Interface edits to a minibinder against a DUF305 protein

The target was a bacterial DUF305 domain-containing protein.

Target sequence: MRLIFSLTAFILLSFPVNAQEHYQHSAPAAVYGSEFTVFSQEMDAGMNKMMDDMHAPGYTGDPDVDFLAMMIPHHQGAVEMARLVLIYGRDPLTRKFAEEIIAGQQTEIESMKRRLEILRKKPDPEPGGFPALGGTRGPVTPAEK

Starting binder sequence: DEEDDANTSPQIMRYLREYAVELIEELFGKGVITEEQAEAFADELARSPKASQVRALKKKLLAIRVAARQ

Here is the predicted structure of the unmutated complex.
Amino acid sequence: MRLIFSLTAFILLSFPVNAQEHYQHSAPAAVYGSEFTVFSQEMDAGMNKMMDDMHAPGYTGDPDVDFLAMMIPHHQGAVEMARLVLIYGRDPLTRKFAEEIIAGQQTEIESMKRRLEILRKKPDPEPGGFPALGGTRGPVTPAEK
Amino acid sequence: DEEDDANTSPQIMRYLREYAVELIEELFGKGVITEEQAEAFADELARSPKASQVRALKKKLLAIRVAARQ
């Protein structure tokens, strides 16, 4: 064990420094083609924007409103990723997934925006978020799970 | 290339073109490209009937957007 630790200590000094320096240096544009560097930076920027936009509204305490306010930018982020794949991807089946994501999620974004607008304009008949049976934003079935 | 063009559906082509217009407008609106550059890119898009040409144009626009962030 001491011989292993002595050899391991030499190796550990080499491994952590070299491994961390290697990982820290492993992302230059020369490792990936310039097109892939643009693709990955655009993917990362899109993910960051999506996360910022999902968190920007903050919670209102209404789960219906809060779900839609978060899900709209989440869908927009997925659409942006799919658009990048349509540019840089070459696999026909992957391109087909991207096409379907754009078509489906753009339609959902439009519908969710319309519903969110409606929910924000209507007074809450149940202050504090407790629905009355049959008096809320949709049927509440009191006997179901 | 010819395989890329042959494997691009009409709907994908519409998405590619729409996104190219959005990119040109965004870069011009942010002041990243000049009006003359935006007009030149729009003219290039109009002269790009093939998917490979539209993709090549969009790759240039995205590289400009990335460079502008740095």

Every structure and binding outcome here came from computation, and none from experiment.

Round 1. In the Q11L/Y15F variant, predicted recognition of the target was far poorer than in the starting design, the initial reference. Binder Gln11 had rested against target Glu99, while binder Tyr15 lay across target Leu86, Glu99, Ile102 and Ala103 and hydrogen-bonded to the Ala103 backbone. The variant could not be placed reliably. Losing the tyrosine hydroxyl may have mattered, as may setting leucine beside a charged residue.

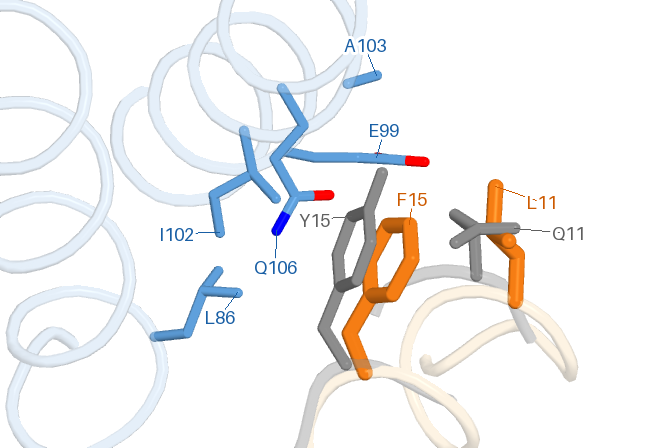
Y15F and Q11L overlaid on the reference pose near target Leu86, Glu99, Ile102 and Ala103, with old side chains gray, new ones orange and target residues blue. In every panel, a dashed line is a polar contact in that particular model; the text counts only contacts that most of the models share.

Round 2. N7Y/E22D greatly weakened predicted binding. Binder Asn7 had contacted target Pro92, and binder Glu22 had formed a salt bridge with target Arg83. No dependable binding geometry emerged. Aspartate keeps the charge but may have fallen short of the arginine, and tyrosine may have been too bulky beside the proline.

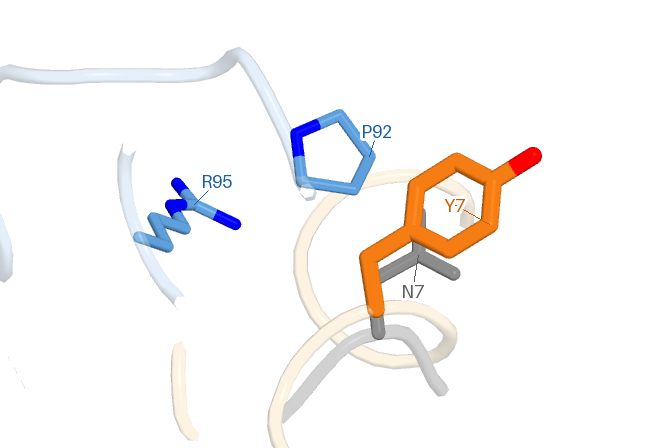
N7Y beside target Pro92 and Arg95.

Round 3. The Q11H/L16F variant's modelled affinity seemed lower than that of the reference. Binder His11 did not hold the glutamine's contact with target Glu99, and binder Phe16 reached target Leu86 but no longer Ile87. The binder shifted, its Ile12 and Tyr15 both leaving target Leu86, which suggested that the new rings fitted this surface poorly.

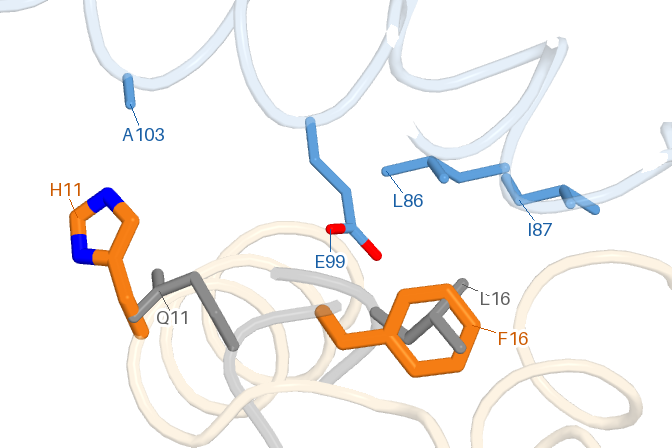
L16F and Q11H with target Leu86, Ile87, Glu99 and Ala103.

Round 4. T8G/R55V appeared highly detrimental to predicted binding. Binder Thr8 had only grazed target Arg95, whereas binder Arg55 had hydrogen-bonded to the backbone of target Leu86 and leaned on Ile87. The variant's placement was uncertain. Valine removed a positive charge near target Arg95, but any relief was presumably outweighed by the lost hydrogen bond or by glycine loosening the binder's loop.

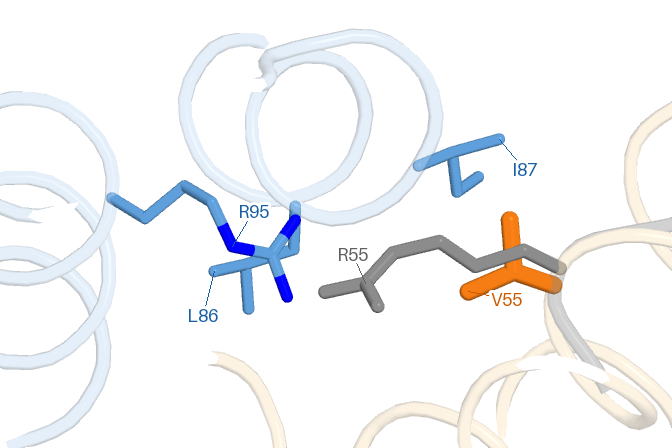
R55V near target Leu86, Ile87 and Arg95.

Round 5. What E22Y/R69Y did to computed binding, relative to the reference, was reduce it sharply. Binder Glu22 had paired with target Arg83, and binder Arg69 had paired with target Glu42 while touching Ala45. No trustworthy complex was obtained. Neutral tyrosines could replace neither salt bridge, a plausible cause of the drop.

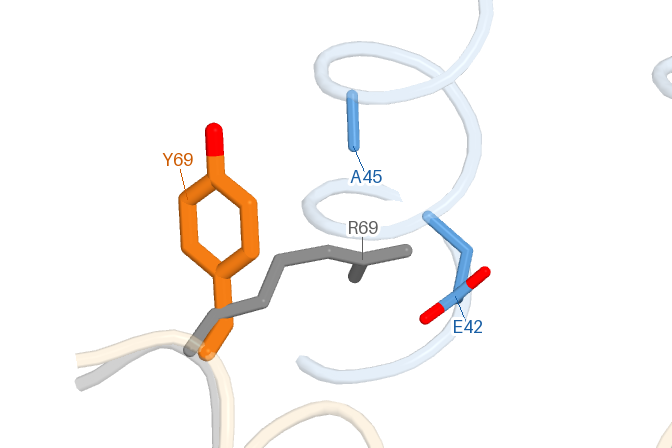
R69Y superimposed on the reference pose, with target Glu42 and Ala45.

Round 6. The predicted effect of Y15R/E22D/L62Q on binding was strongly negative. The edits put a charge where binder Tyr15 had covered target Leu86 and Ile102, shortened the acid facing target Arg83, and replaced binder Leu62 against target Glu42, Ile87 and Tyr88. Without a reliable arrangement for the variant, the contacts could not show which change cost most.

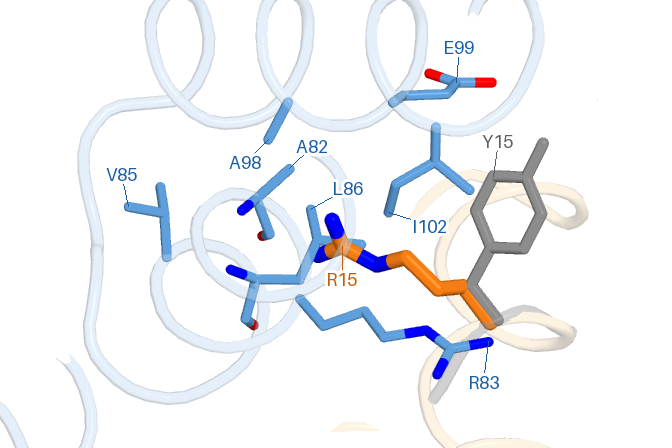
Y15R laid onto the reference pose among target Arg83, Leu86, Glu99 and Ile102.

Round 7. In the D4N/N7K variant, modelled recognition of the target was much poorer than in the reference. On the binder's first helix, Asp4 had formed a salt bridge with target Arg95 and Asn7 had met target Pro92. The variant found no convincing position. Removing an acid and adding a base probably suited this arginine-bearing part of the target badly.

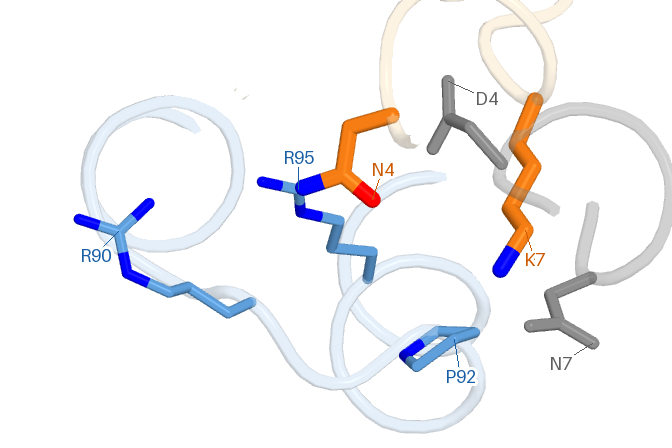
D4N and N7K with target Arg90, Pro92 and Arg95.

Round 8. I12A/A63I improved predicted binding and became the reference. Binder Ile12 had touched target Leu86, Arg95 and Glu99; alanine kept only Glu99, which gained hydrogen bonds from binder Ser9 and Gln11. Binder residue 63 merely brushed target Val38 before and after. The smaller side chain at position 12 may have let its polar neighbours approach, although neither edit was tested alone.

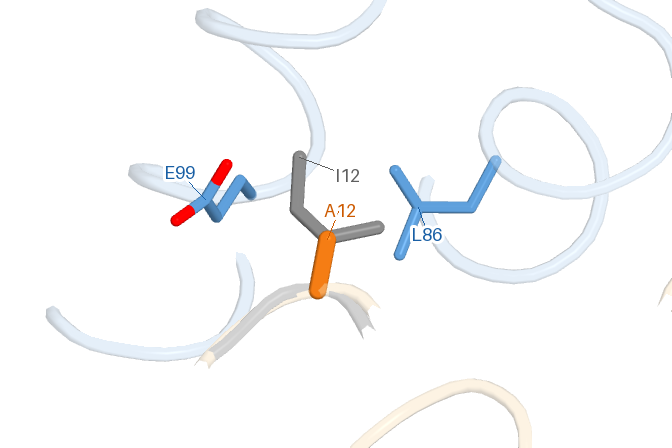
I12A with target Leu86 and Glu99, the previous binder laid onto the new pose.

Round 9. The D4Q/R65H variant's computed affinity seemed far lower than the new reference's. Binder Gln4 hydrogen-bonded to target Arg95 and the Arg90 backbone, and binder His65 to target Glu42. Both positions had previously made salt bridges. Hydrogen bonds were apparently poor substitutes for charge pairs, even though binder Asp1 gained a bridge to target Arg90.

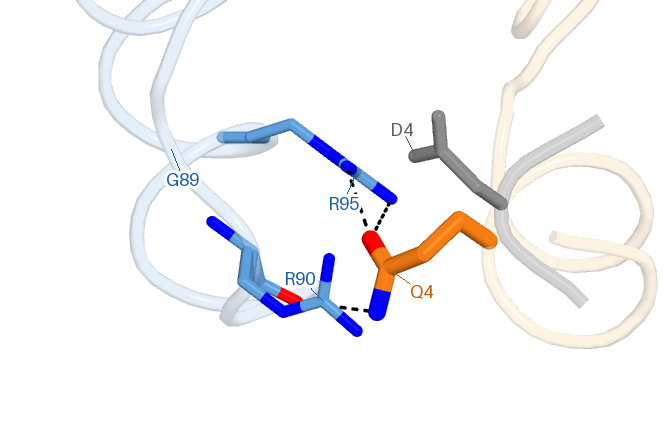
D4Q beside target Gly89, Arg90 and Arg95.

Round 10. Q11D/R65V appeared very detrimental to modelled binding. Binder Asp11 placed a negative charge beside target Glu99, where glutamine had made a hydrogen bond. Binder Val65 scarcely reached target Glu42, the arginine's former salt-bridge partner. Repulsion at one site and lost attraction at the other offered a likely explanation.

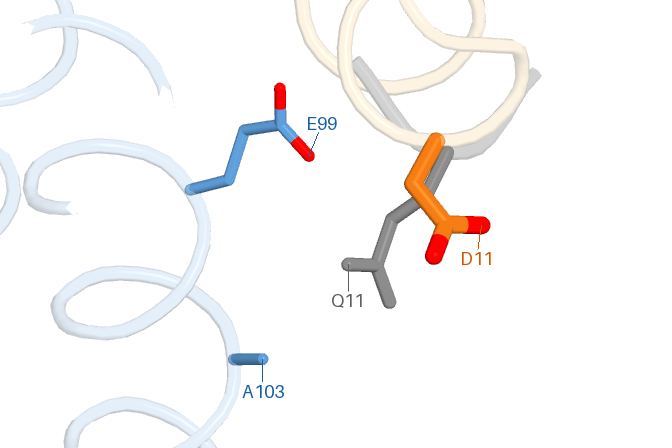
Q11D near target Glu99 and Ala103.

Round 11. What Y15I/I63L did to predicted binding was reduce it. Binder Ile15 kept the tyrosine's contacts with target Leu86 and Ile102 but lost Glu99 and Ala103, and binder residue 63 stayed at the fringe of target Val38. The binder moved, bringing its Leu62 onto target Ile87. Isoleucine probably covered too little of the surface that the ring had spanned.

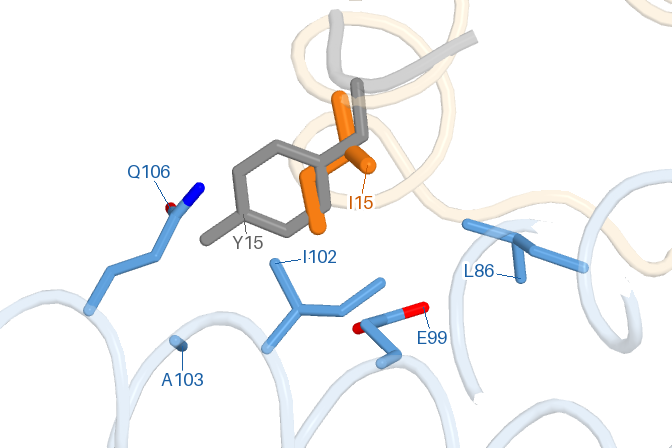
Y15I with target Leu86, Glu99, Ile102 and Ala103.

Round 12. The computed effect of Y15V/F41S/R55W on binding was severely negative. The binder gave up the Tyr15 ring and the Arg55 side chain that had bonded to the backbone of target Leu86, and its placement became unreliable. Binder Phe41 had made no lasting target contact, so serine there may instead have disturbed the binder's own fold.

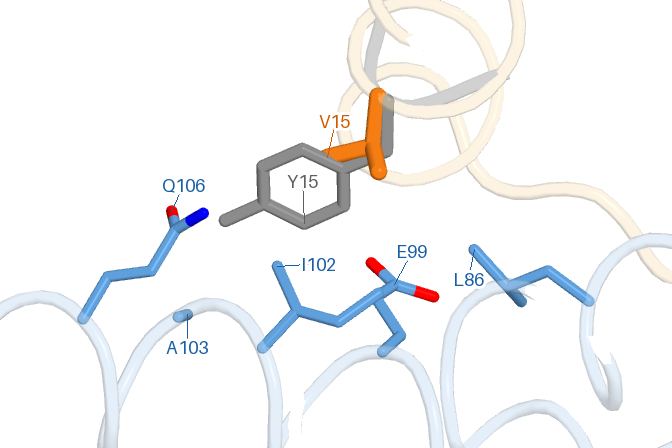
Y15V overlaid on the reference pose near target Leu86, Glu99, Ile102 and Ala103.

Round 13. In the L16E/L62S variant, predicted recognition of the target improved over the reference, and both edits were carried forward. Binder Glu16 still lay against target Leu86, while binder Ser62 replaced leucine's packing with hydrogen bonds to target Glu42 and Tyr88. The binder shifted: its Tyr15 reached target Gln106 and its Tyr19 hydrogen-bonded to target Glu80, although its Ser9 and Gln11 released target Glu99. The gain may have come from this repositioning and could not be assigned to either edit.

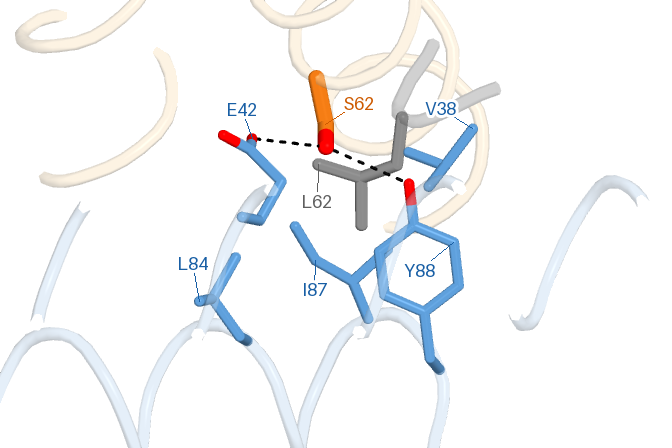
L62S among target Glu42, Leu84, Ile87 and Tyr88.

Round 14. A12L/Y15D/K59G drastically weakened modelled binding. Binder Ala12 had sat against target Glu99, and binder Tyr15 against target Ile102, Ala103 and Gln106. Binder Lys59 had stretched over target Ile87 and Tyr88 to pair with Glu35. No credible complex resulted. Stripping away both long side chains while adding an acid near target Glu99 could account for that.

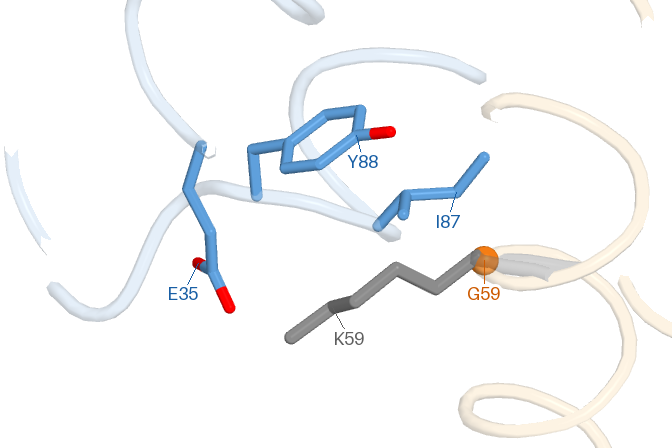
K59G superimposed on the reference pose, with target Glu35, Ile87 and Tyr88.

Round 15. The K58G/S62L/I63A variant's predicted affinity seemed higher than that of the reference, which it replaced. The restored binder Leu62 nestled among target Glu42, Leu84, Ile87 and Tyr88, while binder Gly58 and Ala63 largely withdrew from target Ile87 and Val38, respectively. Binder Thr8 gained a hydrogen bond to target Arg95, and binder Ser9 and Gln11 regained theirs to target Glu99. Smaller neighbours may have helped leucine settle; since serine had also featured in an improvement, the preference at position 62 may depend on context.

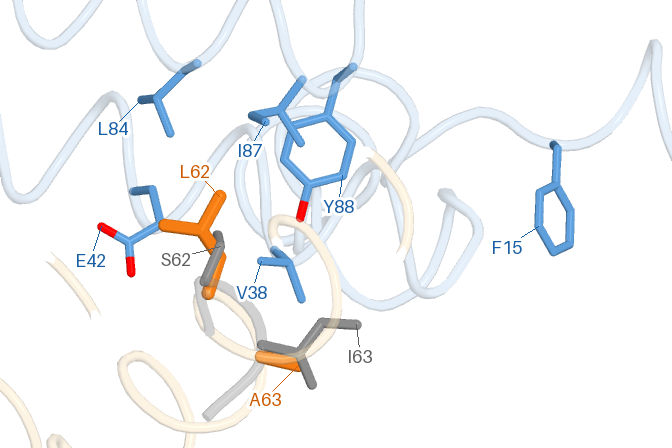
S62L and I63A with target Val38, Glu42, Leu84, Ile87 and Tyr88.

Round 16. K59A/A63N appeared detrimental to computed binding. Binder Ala59 kept contact with target Tyr88 but lost the lysine's hold on Ile87 and its salt bridge to Glu35. Binder Asn63 only skimmed target Val38 and Tyr88, making the missing lysine the likelier cause.

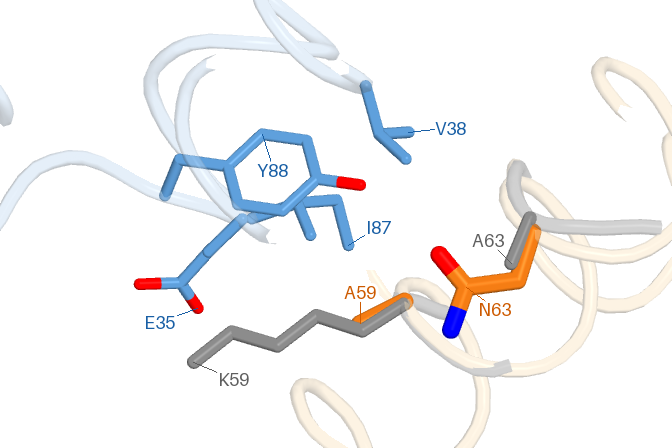
K59A and A63N near target Glu35, Val38, Ile87 and Tyr88.

Round 17. What Q11Y/R65H did to expected binding, relative to the reference, was reduce it. Binder Tyr11 hardly met target Glu99, to which glutamine had hydrogen-bonded. Binder His65 hydrogen-bonded to target Glu42, whereas arginine had formed salt bridges with both Glu42 and Glu80. Shorter and mostly neutral, histidine seemed less suited to these acids.

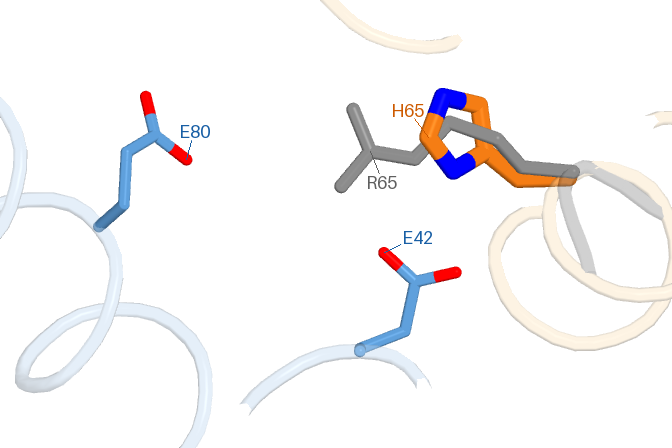
R65H with target Glu42 and Glu80.

Round 18. The modelled effect of E3M/Y15S/K59Q on binding was strongly negative. Binder residue 3 made no persistent target contact in either form. Binder Ser15 only grazed target Leu86 and Ile102 and lacked the bond to the Ala103 backbone. Binder Gln59 bonded to the backbone of target Ile87 but lost the Glu35 salt bridge, and binder Gln11 lost its bond to target Glu99. The changes at positions 15 and 59 probably dominated.

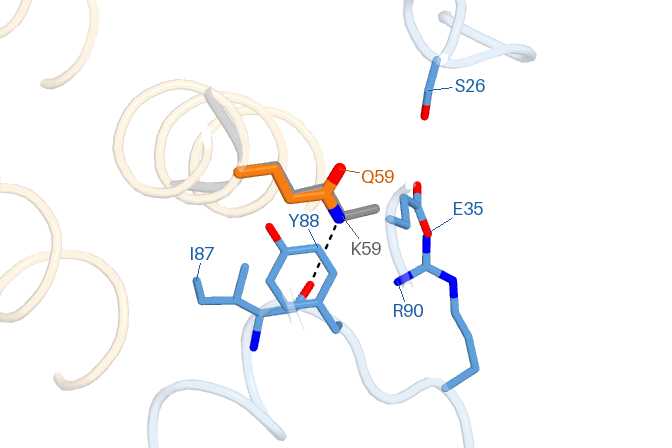
K59Q near target Glu35, Ile87 and Tyr88, the previous binder laid onto the new pose.

Round 19. In the S9H/Y19V/R55F variant, predicted recognition of the target was far poorer than in the reference. Binder His9 still bonded to target Glu99, now through its backbone. Binder Val19 retained target Arg83 but lost Glu80, Leu84 and Ile87. Binder Phe55 rested on target Leu86 and Ile87 without arginine's hydrogen bonds to their backbones and that of Gly89. The binder slid, its Tyr15 bonding to target Glu80 while its Thr8 and Gln11 lost their hydrogen bonds. The new contacts apparently did not compensate.

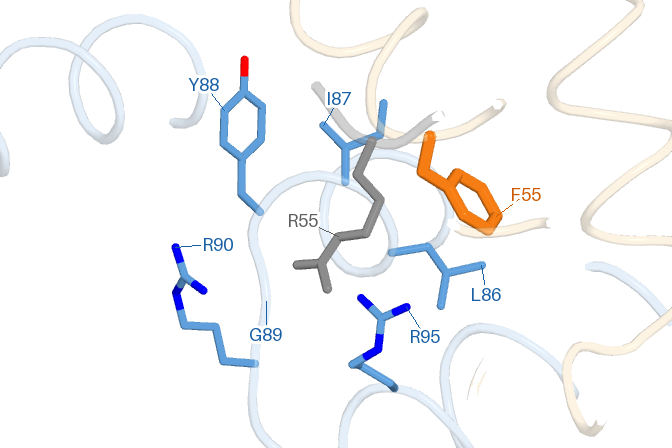
R55F beside target Leu86, Ile87, Gly89 and Arg95.

The best design overall came from round 15, with predicted binding far better than the start's. It carried I12A/L16E/K58G, positions 62 and 63 having returned to their original residues.

Final binder sequence: DEEDDANTSPQAMRYEREYAVELIEELFGKGVITEEQAEAFADELARSPKASQVRALGKKLLAIRVAARQ

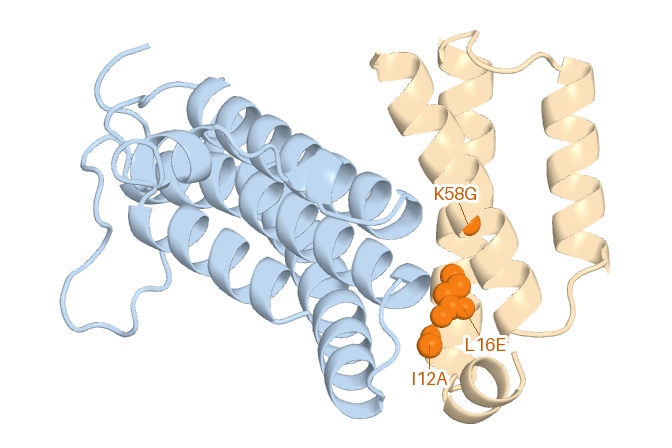
The final complex, with the target pale blue, the binder pale orange and side chains that differ from the start as orange spheres.

For this target, the predictions favored a binder whose second and fourth helices covered the nonpolar surface around target Leu84, Leu86, Ile87, Tyr88 and Ile102. Binder Tyr15 and Tyr19 supplied broad rings along with hydrogen bonds to the target Ala103 backbone and Glu80, respectively. Leucine at binder position 62 completed the packing, though serine was also accommodated. The best design had small residues at binder positions 12 and 58, and a Glu16 that both touched target Leu86 and paired with Arg95.

Around that surface, the predictions favored complementary charges: binder Lys59 against target Glu35, binder Arg65 and Arg69 against target Glu42, binder Glu22 against target Arg83, and binder Asp1 and Asp4 against target Arg90. They also favored hydrogen bonds from binder Arg55 to the target backbone, despite a like charge nearby, and from binder Ser9 and Gln11 to target Glu99.

The changes to avoid, by these predictions, were replacing binder Tyr15, making position 55 hydrophobic, shortening or neutralizing the salt-bridging side chains, and putting an acid, a ring or leucine at position 11. Because every round combined edits, these preferences for individual positions remain inferences.